Editing a nanobody against IscA

The target is the Fe-S cluster assembly iron-binding protein IscA from Micrococcales: MLEPTSVREALASVEPGKQVRVQAALVTEDDVPFLCDSVEDSDPEQCSDPKVEIVGAPIEELGLTERSGELTGEVDIVTTIDDQTATFVGLGSETTTREPP

The starting nanobody, numbered sequentially along its chain, is: QVKLEESGGGLVQAGGSLRLSCAASGSVDSIGVTGWFRQAPGKEREFVADIYRANGYTYYADSVKGRFTIYRDNYKNTVYLQMNSLKPEDTAVYYCNALGRFDGAEYWGQGTQVTVSS

The two are predicted to dock like this:
């Protein structure tokens, strides 16, 4: 079971192929999904830096809400991070390679 | 286990420049990111800039992009924040911050005052 981290913590611990569980906001900006630790009080909402683009995430399955043409919500996901891009691995509560029944 | 010591703050006129330094000591190899936050009176502390150990990537708050540059001298274990084109709204106490790459341990400096007069 991976311990949850913030985006800033996840970016601090990057290693090739390392899976990291991130609890963060997910906000789309011009249809591009980003993870961040806080969201600007704006319309549409925007990620505060540091932020990281997330690719491969099942956007429609993450429980996001549409506001002002963009998607926003809190997520708990496992990713790998390379060169400032996070790649989706799975949901945080369901993603480990093995959780014995 | 990591100690951070800021320097370089001061009083400067709008349009001017300052360079802040954050010297790290102790278990410096455990640091995964070093950066700067700032807090103006009556406001919440806000992110300014980060620089990451693994790849040297940098991130900036939108309010400082194009004006501030963060960079690192690994020989001296020191991270710098070059602040150009300073505005009165940059007036704040600037805090150095670091996160550990193994355990997420967080370290703060004591802060250095930057005052930008109009």
């Amino acid at each position: 079971m991976l311990e949850p981290t913030s985006v800033r913590e996840a970016l601090a611990s990057v290693e090739p192929g390392k899976q990291v569980r991130v609890q963060a906001a997910l906000v789309t900006e011009d249809d591009v999904p980003f993870l961040c630790d806080s969201v600007e009080d704006s319309d549409p909402e925007q990620c505060s830096d540091p932020k990281v683009e997330i690719v491969g995430a099942p956007i429609e399955e993450l429980g996001l809400t549409e506001r002002s043409g963009e998607l926003t919500g809190e997520v708990d996901i496992v990713t790998t991070i390379d060169d400032q891009t996070a790649t989706f691995v799975g949901l945080g509560s369901e993603t480990t390679t093995r959780e014995p029944p | 286990q990591v100690k951070l010591e800021e320097s370089g703050g001061g009083l400067v006129q709008a349009g001017g420049s300052l360079r802040l330094s954050c010297a790290a000591s102790g278990s410096v190899d455990s640091i995964g990111v070093t950066g700067w936050f700032r807090q103006a009176p009556g406001k919440e502390r806000e992110f300014v800039a980060d620089i990451y150990r693994a790849n040297g990537y940098t991130y900036y708050a939108d309010s400082v992009k194009g004006r501030f540059t963060i960079y690192r001298d690994n020989y001296k274990n020191t991270v710098y924040l070059q602040m150009n084109s300073l505005k009165p709204e940059d007036t704040a106490v600037y805090y150095c911050n670091a996160l550990g790459r193994f355990d997420g341990a967080e370290y703060w400096g004591q802060g250095t005052q930057v005052t930008v007069s109009s």

All structures here, and all verdicts on whether binding rises, falls or holds, are computed rather than measured.

Does Asp50→Ala + Leu99→Arg in the nanobody reduce binding to the target? Yes, it is predicted to reduce it. In the starting design, Asp50 of CDR2 forms a salt bridge with the target's Arg8, while Leu99 of CDR3 rests against that arginine and the neighbouring Glu9. The mutant cannot be placed on the target with confidence. Removing a negative charge and adding a positive one probably makes this patch inhospitable to Arg8. The starting design remains the incumbent.

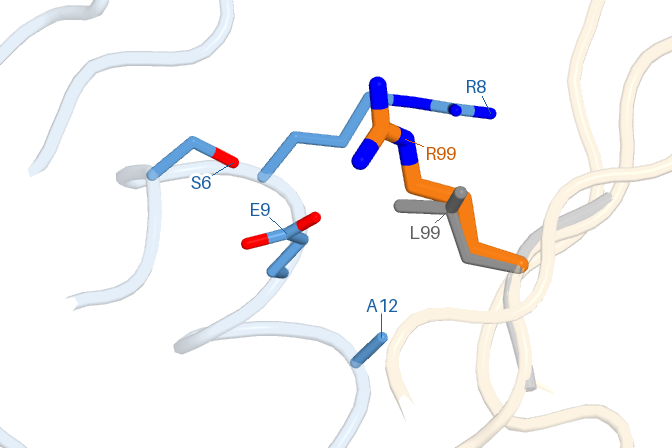
Leu99→Arg laid onto the incumbent's pose, with the old side chain gray, the new one orange, and target residues including Arg8 and Glu9 blue. Dashes in these pictures mark polar contacts in a single prediction; the discussion ignores those that don't recur across predictions.

Is Val33→Ile + Tyr52→Gln an upgrade? No, it is a predicted downgrade. Val33 of CDR1 touches Ala12 on the target's helix, and Tyr52 of CDR2 covers both Leu11 and Ala12 there. No reliable arrangement emerges for the mutant. Polar glutamine may cover this nonpolar patch poorly, or the larger isoleucine may crowd it.

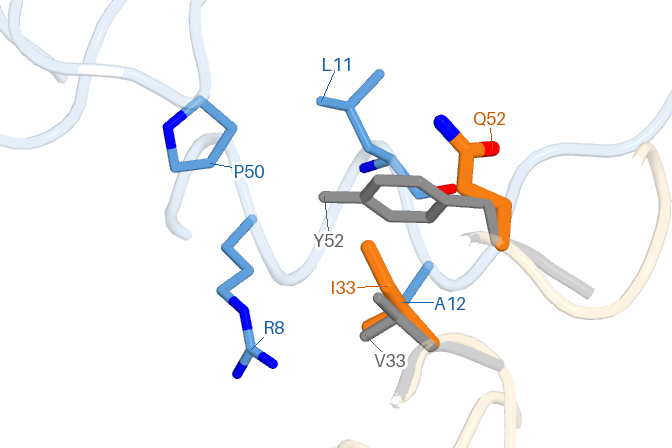
Val33→Ile + Tyr52→Gln overlaid on the incumbent's pose, near target Leu11 and Ala12.

Does the Asp50→Leu + Tyr52→Phe mutant hold on to the target more tightly? Seemingly not; its modelled grip loosens, and its position becomes uncertain. Leucine is close to aspartate in size but cannot form the salt bridge with target Arg8. Phenylalanine keeps the ring that lies on the helix, so the lost charge is the likelier cause, though the missing hydroxyl could also matter.

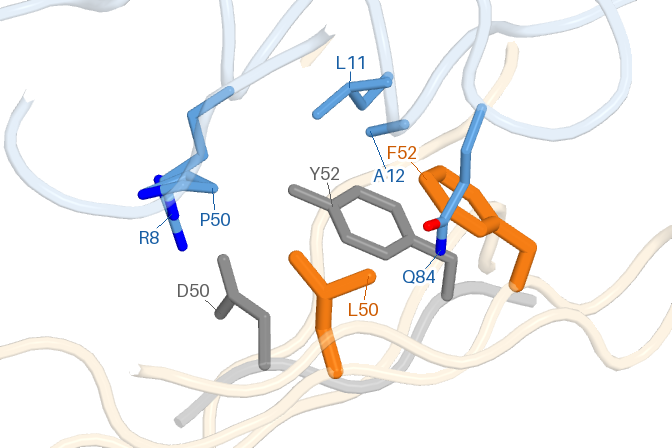
Asp50→Leu + Tyr52→Phe with target Arg8, Leu11 and Ala12.

If Gly35→Asp + Asp50→Phe were made, would binding suffer? Yes, it would be expected to suffer. Gly35 of CDR1 only grazes target Arg8, so an acid there could in principle replace the one removed from position 50. Yet the mutant finds no convincing fit. The relocated charge may be badly aimed, or the phenyl ring may take up room the arginine needs.

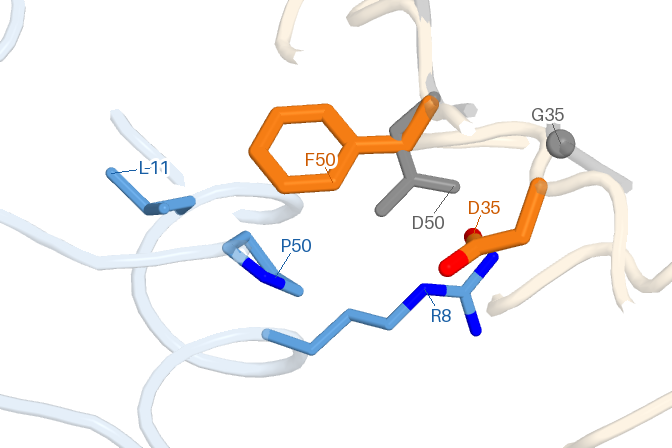
Gly35→Asp + Asp50→Phe superimposed on the incumbent's pose, around target Arg8.

Does Tyr57→Leu + Leu99→Ile gain or lose affinity compared with the incumbent? It loses predicted affinity. Tyr57 of CDR2 lies against the target's loop residues Asp83 and Gln84, and leucine offers them less reach and no flat face. Isoleucine at 99 branches closer to the backbone, which could spoil the fit against target Arg8 and Glu9. The mutant's placement is too uncertain to confirm either idea.

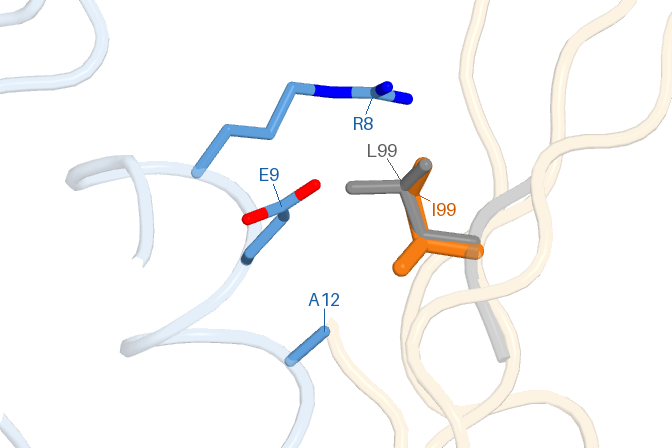
Leu99→Ile with target Arg8, Glu9 and Ala12.

Does Asp50→Trp + Tyr52→Phe reduce binding? Yes, computed binding drops, and no dependable complex is found. Tryptophan can stack against arginine, but here it seems a poor substitute for the salt bridge to target Arg8. Alanine, leucine, phenylalanine and tryptophan at 50 all appear in weaker mutants, which suggests that the acid matters, although each comes with a second edit.

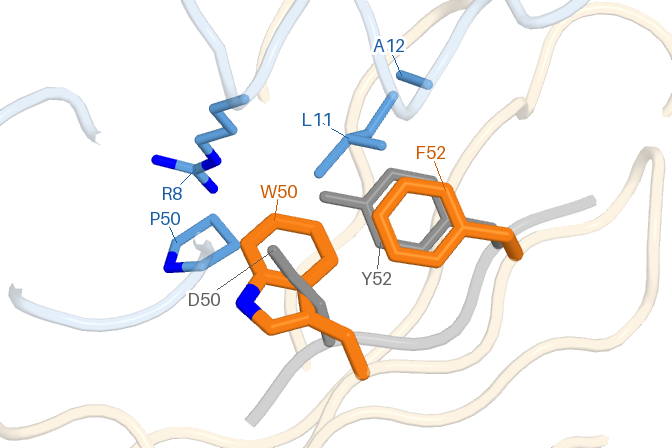
Asp50→Trp + Tyr52→Phe with target Arg8, Leu11 and Ala12.

Is Tyr57→Trp + Tyr59→Leu an upgrade? Yes, a predicted upgrade. Trp57 keeps the contacts with target Asp83 and Gln84 and also reaches Leu11 and Ile81. Nearby in CDR2, Leu59 still meets target Pro50 but gives up tyrosine's contact with Leu11. The broad indole plausibly buries more nonpolar surface, though the two edits cannot be judged separately. Both pass into the new incumbent.

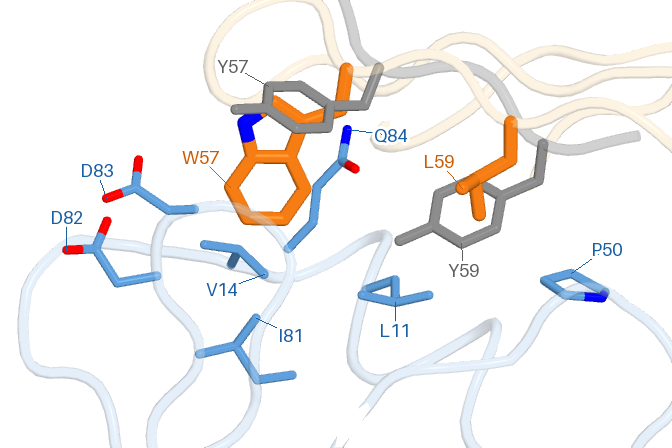
Tyr57→Trp + Tyr59→Leu with target Leu11, Pro50, Ile81, Asp83 and Gln84.

Does the Trp57→Val + Glu106→Asp mutant hold on more tightly? Seemingly not; its predicted grip loosens sharply, leaving no clear binding position. Valine is probably too small to span the target's surface from Leu11 to Ile81, Asp83 and Gln84 as tryptophan does. Glu106 of CDR3 only brushes target Arg8, but shortening it may contribute.

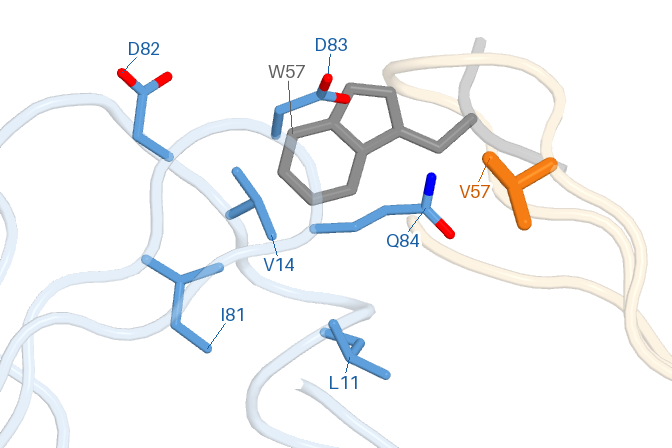
Trp57→Val with target Leu11, Ile81, Asp83 and Gln84.

If Arg101→Tyr were made, would binding suffer? Yes, modelled binding would suffer badly. Arg101 of CDR3 makes only glancing contact with target Ala12, Ser13 and Lys18, yet the mutant has no trustworthy fit. The contacts do not explain so large a loss. Arginine might support the loop's shape or complement the target's overall negative charge.

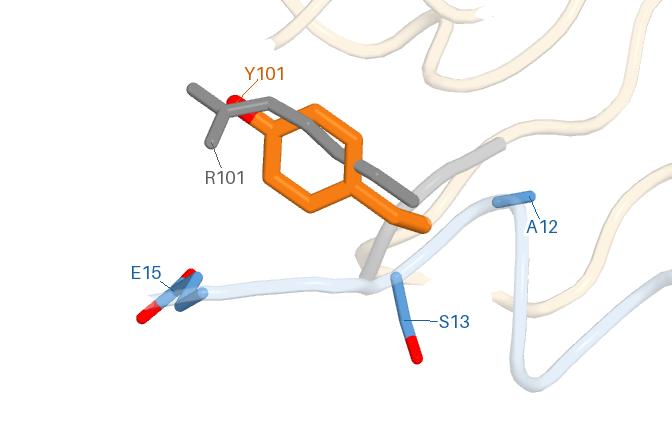
Arg101→Tyr laid onto the incumbent's pose, near target Ala12, Ser13 and Glu15.

Does Leu59→Tyr + Phe102→Glu gain or lose affinity against the incumbent? It gains predicted affinity. Where leucine meets only target Pro50, the restored tyrosine also lies against Leu11 and Asp49. In CDR3, Phe102 has no lasting contact, and its replacement sits near target Glu15, a pairing of like charges with no obvious benefit. The tyrosine is thus the more plausible source of the gain, though it is not tested alone. Both edits are carried forward.

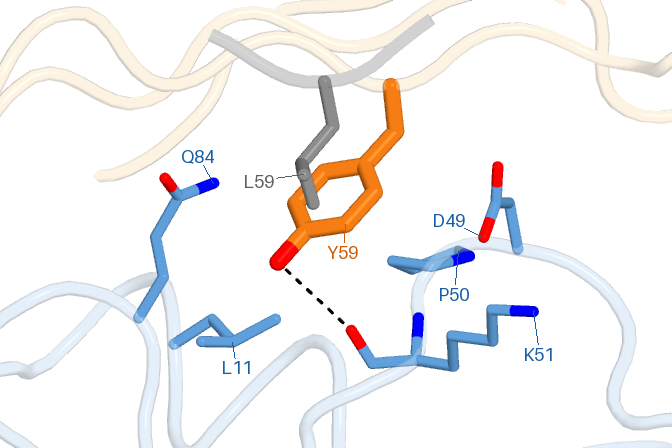
Leu59→Tyr with target Leu11, Asp49 and Pro50.

Does Tyr59→His reduce binding? Yes, the predicted reduction is large, and the nanobody can no longer be positioned reliably. Histidine is aromatic, but it is smaller than tyrosine and more polar. Since leucine is tolerated here in the previous incumbent, the position appears to need nonpolar surface against target Pro50, ideally with enough reach for Leu11 too.

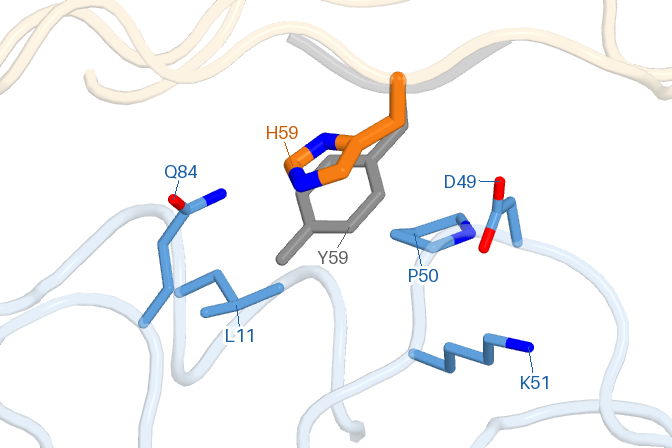
Tyr59→His overlaid on the incumbent's pose, near target Leu11, Asp49 and Pro50.

Is Tyr52→Gln by itself an upgrade? No, it is a steep computed downgrade, with no settled binding geometry. This time Val33 is untouched, so the loss belongs to position 52. A flexible amide apparently cannot replace a flat ring over target Leu11 and Ala12.

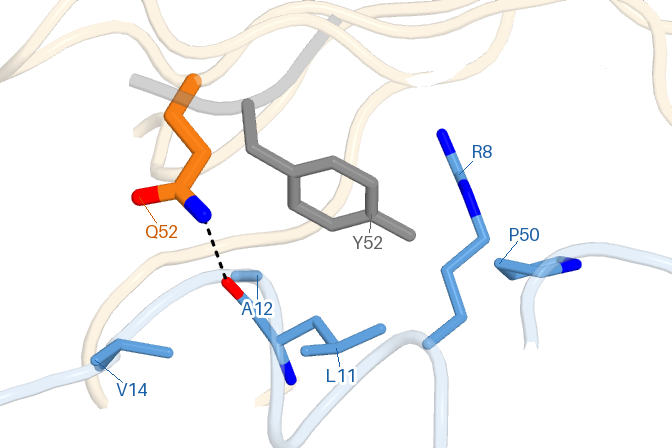
Tyr52→Gln with target Leu11, Ala12 and Val14.

Does the Tyr52→Trp mutant hold on more tightly? Seemingly not; its modelled grip is far looser, and where it sits is unclear. Aromatic character alone is evidently not enough. The bulkier indole may not fit against the target's helix at Leu11 and Ala12, so this site seems to select for size and shape as well.

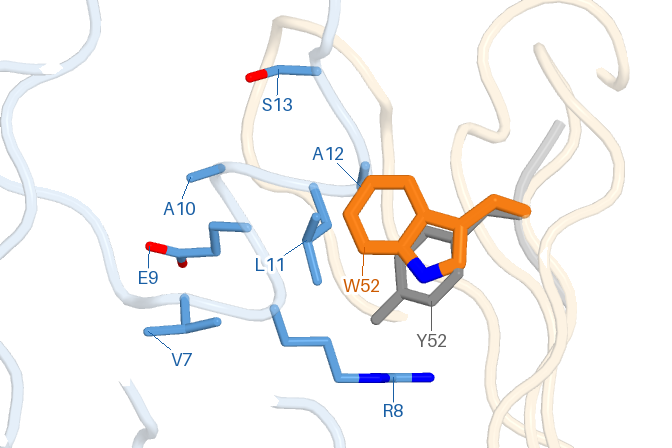
Tyr52→Trp superimposed on the incumbent's pose, beside target residues Val7 to Ser13.

If Gly104→Phe were made, would binding suffer? No, it is actually predicted to improve. Gly104 of CDR3 scarcely reaches target Glu9, whereas phenylalanine settles against Thr5, Glu9 and Ser13. Even polar residues offer carbon surfaces to a ring, and covering them likely explains the gain. The nanobody's framework Asp62 also comes near the like-charged target Glu40, without cancelling the benefit. This mutant becomes the incumbent.

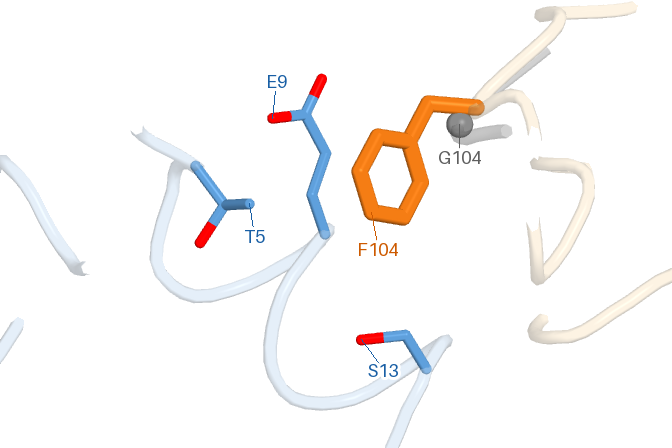
Gly104→Phe with target Thr5, Glu9 and Ser13.

Does Arg101→Asp + Phe104→Tyr gain or lose affinity? It loses computed affinity. Tyr104 keeps the ring's contacts and adds a hydrogen bond to target Ser13, while Asp101, like the arginine, only skims target Ala12 and Ser13. Elsewhere, however, Trp57 loses touch with target Val14 and Ile81, and Tyr59 loses a hydrogen bond to target Gln84. The CDR3 edits may shift the nanobody at the expense of CDR2.

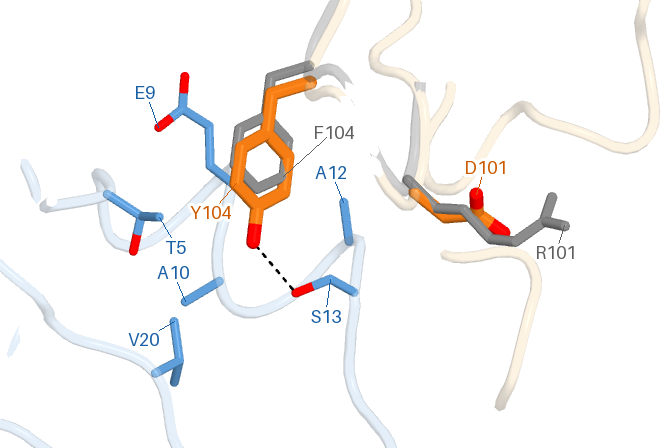
Arg101→Asp + Phe104→Tyr with target Thr5, Glu9, Ala12 and Ser13.

Does Gly35→Ser + Asn55→Phe reduce binding? Yes, predicted binding falls despite several new contacts. Ser35 hydrogen-bonds to target Arg8, and Phe55 of CDR2 leans on target Val14, where the old residues hardly make contact. Glu106 gains a salt bridge with target Arg8, and Tyr59 a hydrogen bond to the backbone of target Lys51. But in the nanobody's framework, Phe37 parts from target Arg8, and Phe47 from target Asp49 and Pro50. That lost packing may outweigh all the additions.

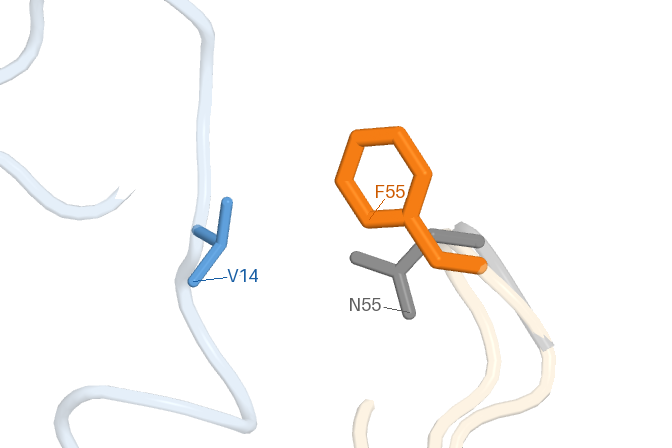
Asn55→Phe with target Val14.

The best design overall carries Tyr57→Trp + Phe102→Glu + Gly104→Phe, with position 59 back to tyrosine. Its interface is modelled with confidence, and it is predicted to bind far better than the start. Its sequence is: QVKLEESGGGLVQAGGSLRLSCAASGSVDSIGVTGWFRQAPGKEREFVADIYRANGWTYYADSVKGRFTIYRDNYKNTVYLQMNSLKPEDTAVYYCNALGREDFAEYWGQGTQVTVSS

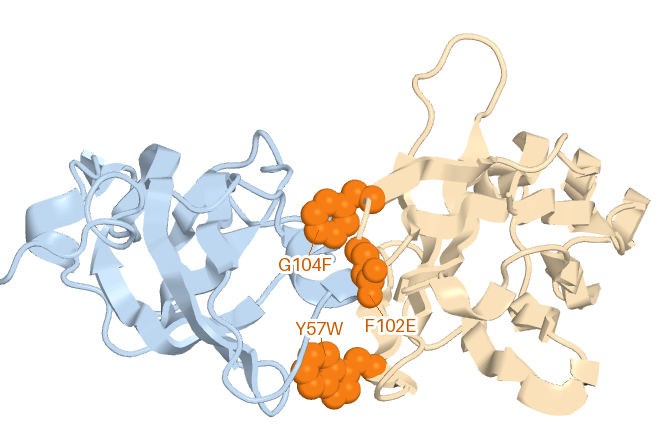
The final complex, with the target pale blue, the nanobody pale orange, and side chains that differ from the start as orange spheres.

What, then, does this target want from a binder? The predictions favor a snug setting for its Arg8, with the nanobody's Asp50 supplying a salt bridge, Asn97 a hydrogen bond, and Phe37 and Leu99 nonpolar walls. Over the target's Leu11 and Ala12 they favor tyrosine at 52, with small Val33 alongside. The target's loop at Asp49 and Pro50 is met by Phe47 and Tyr59, while framework Lys65 pairs with that aspartate.

They also favor well-placed rings that widen the interface: tryptophan at 57, spanning from the target's Leu11 and Val14 to Ile81 through Gln84, and phenylalanine at 104, along its Thr5, Glu9 and Ser13. The nanobody's Glu102 has no demonstrated benefit of its own.

The predictions argue against removing the acid at 50, putting glutamine or tryptophan at 52, shrinking 57, placing histidine at 59, or replacing Arg101, however peripheral it looks. They also suggest that a new hydrogen bond is a poor bargain when established packing is lost elsewhere.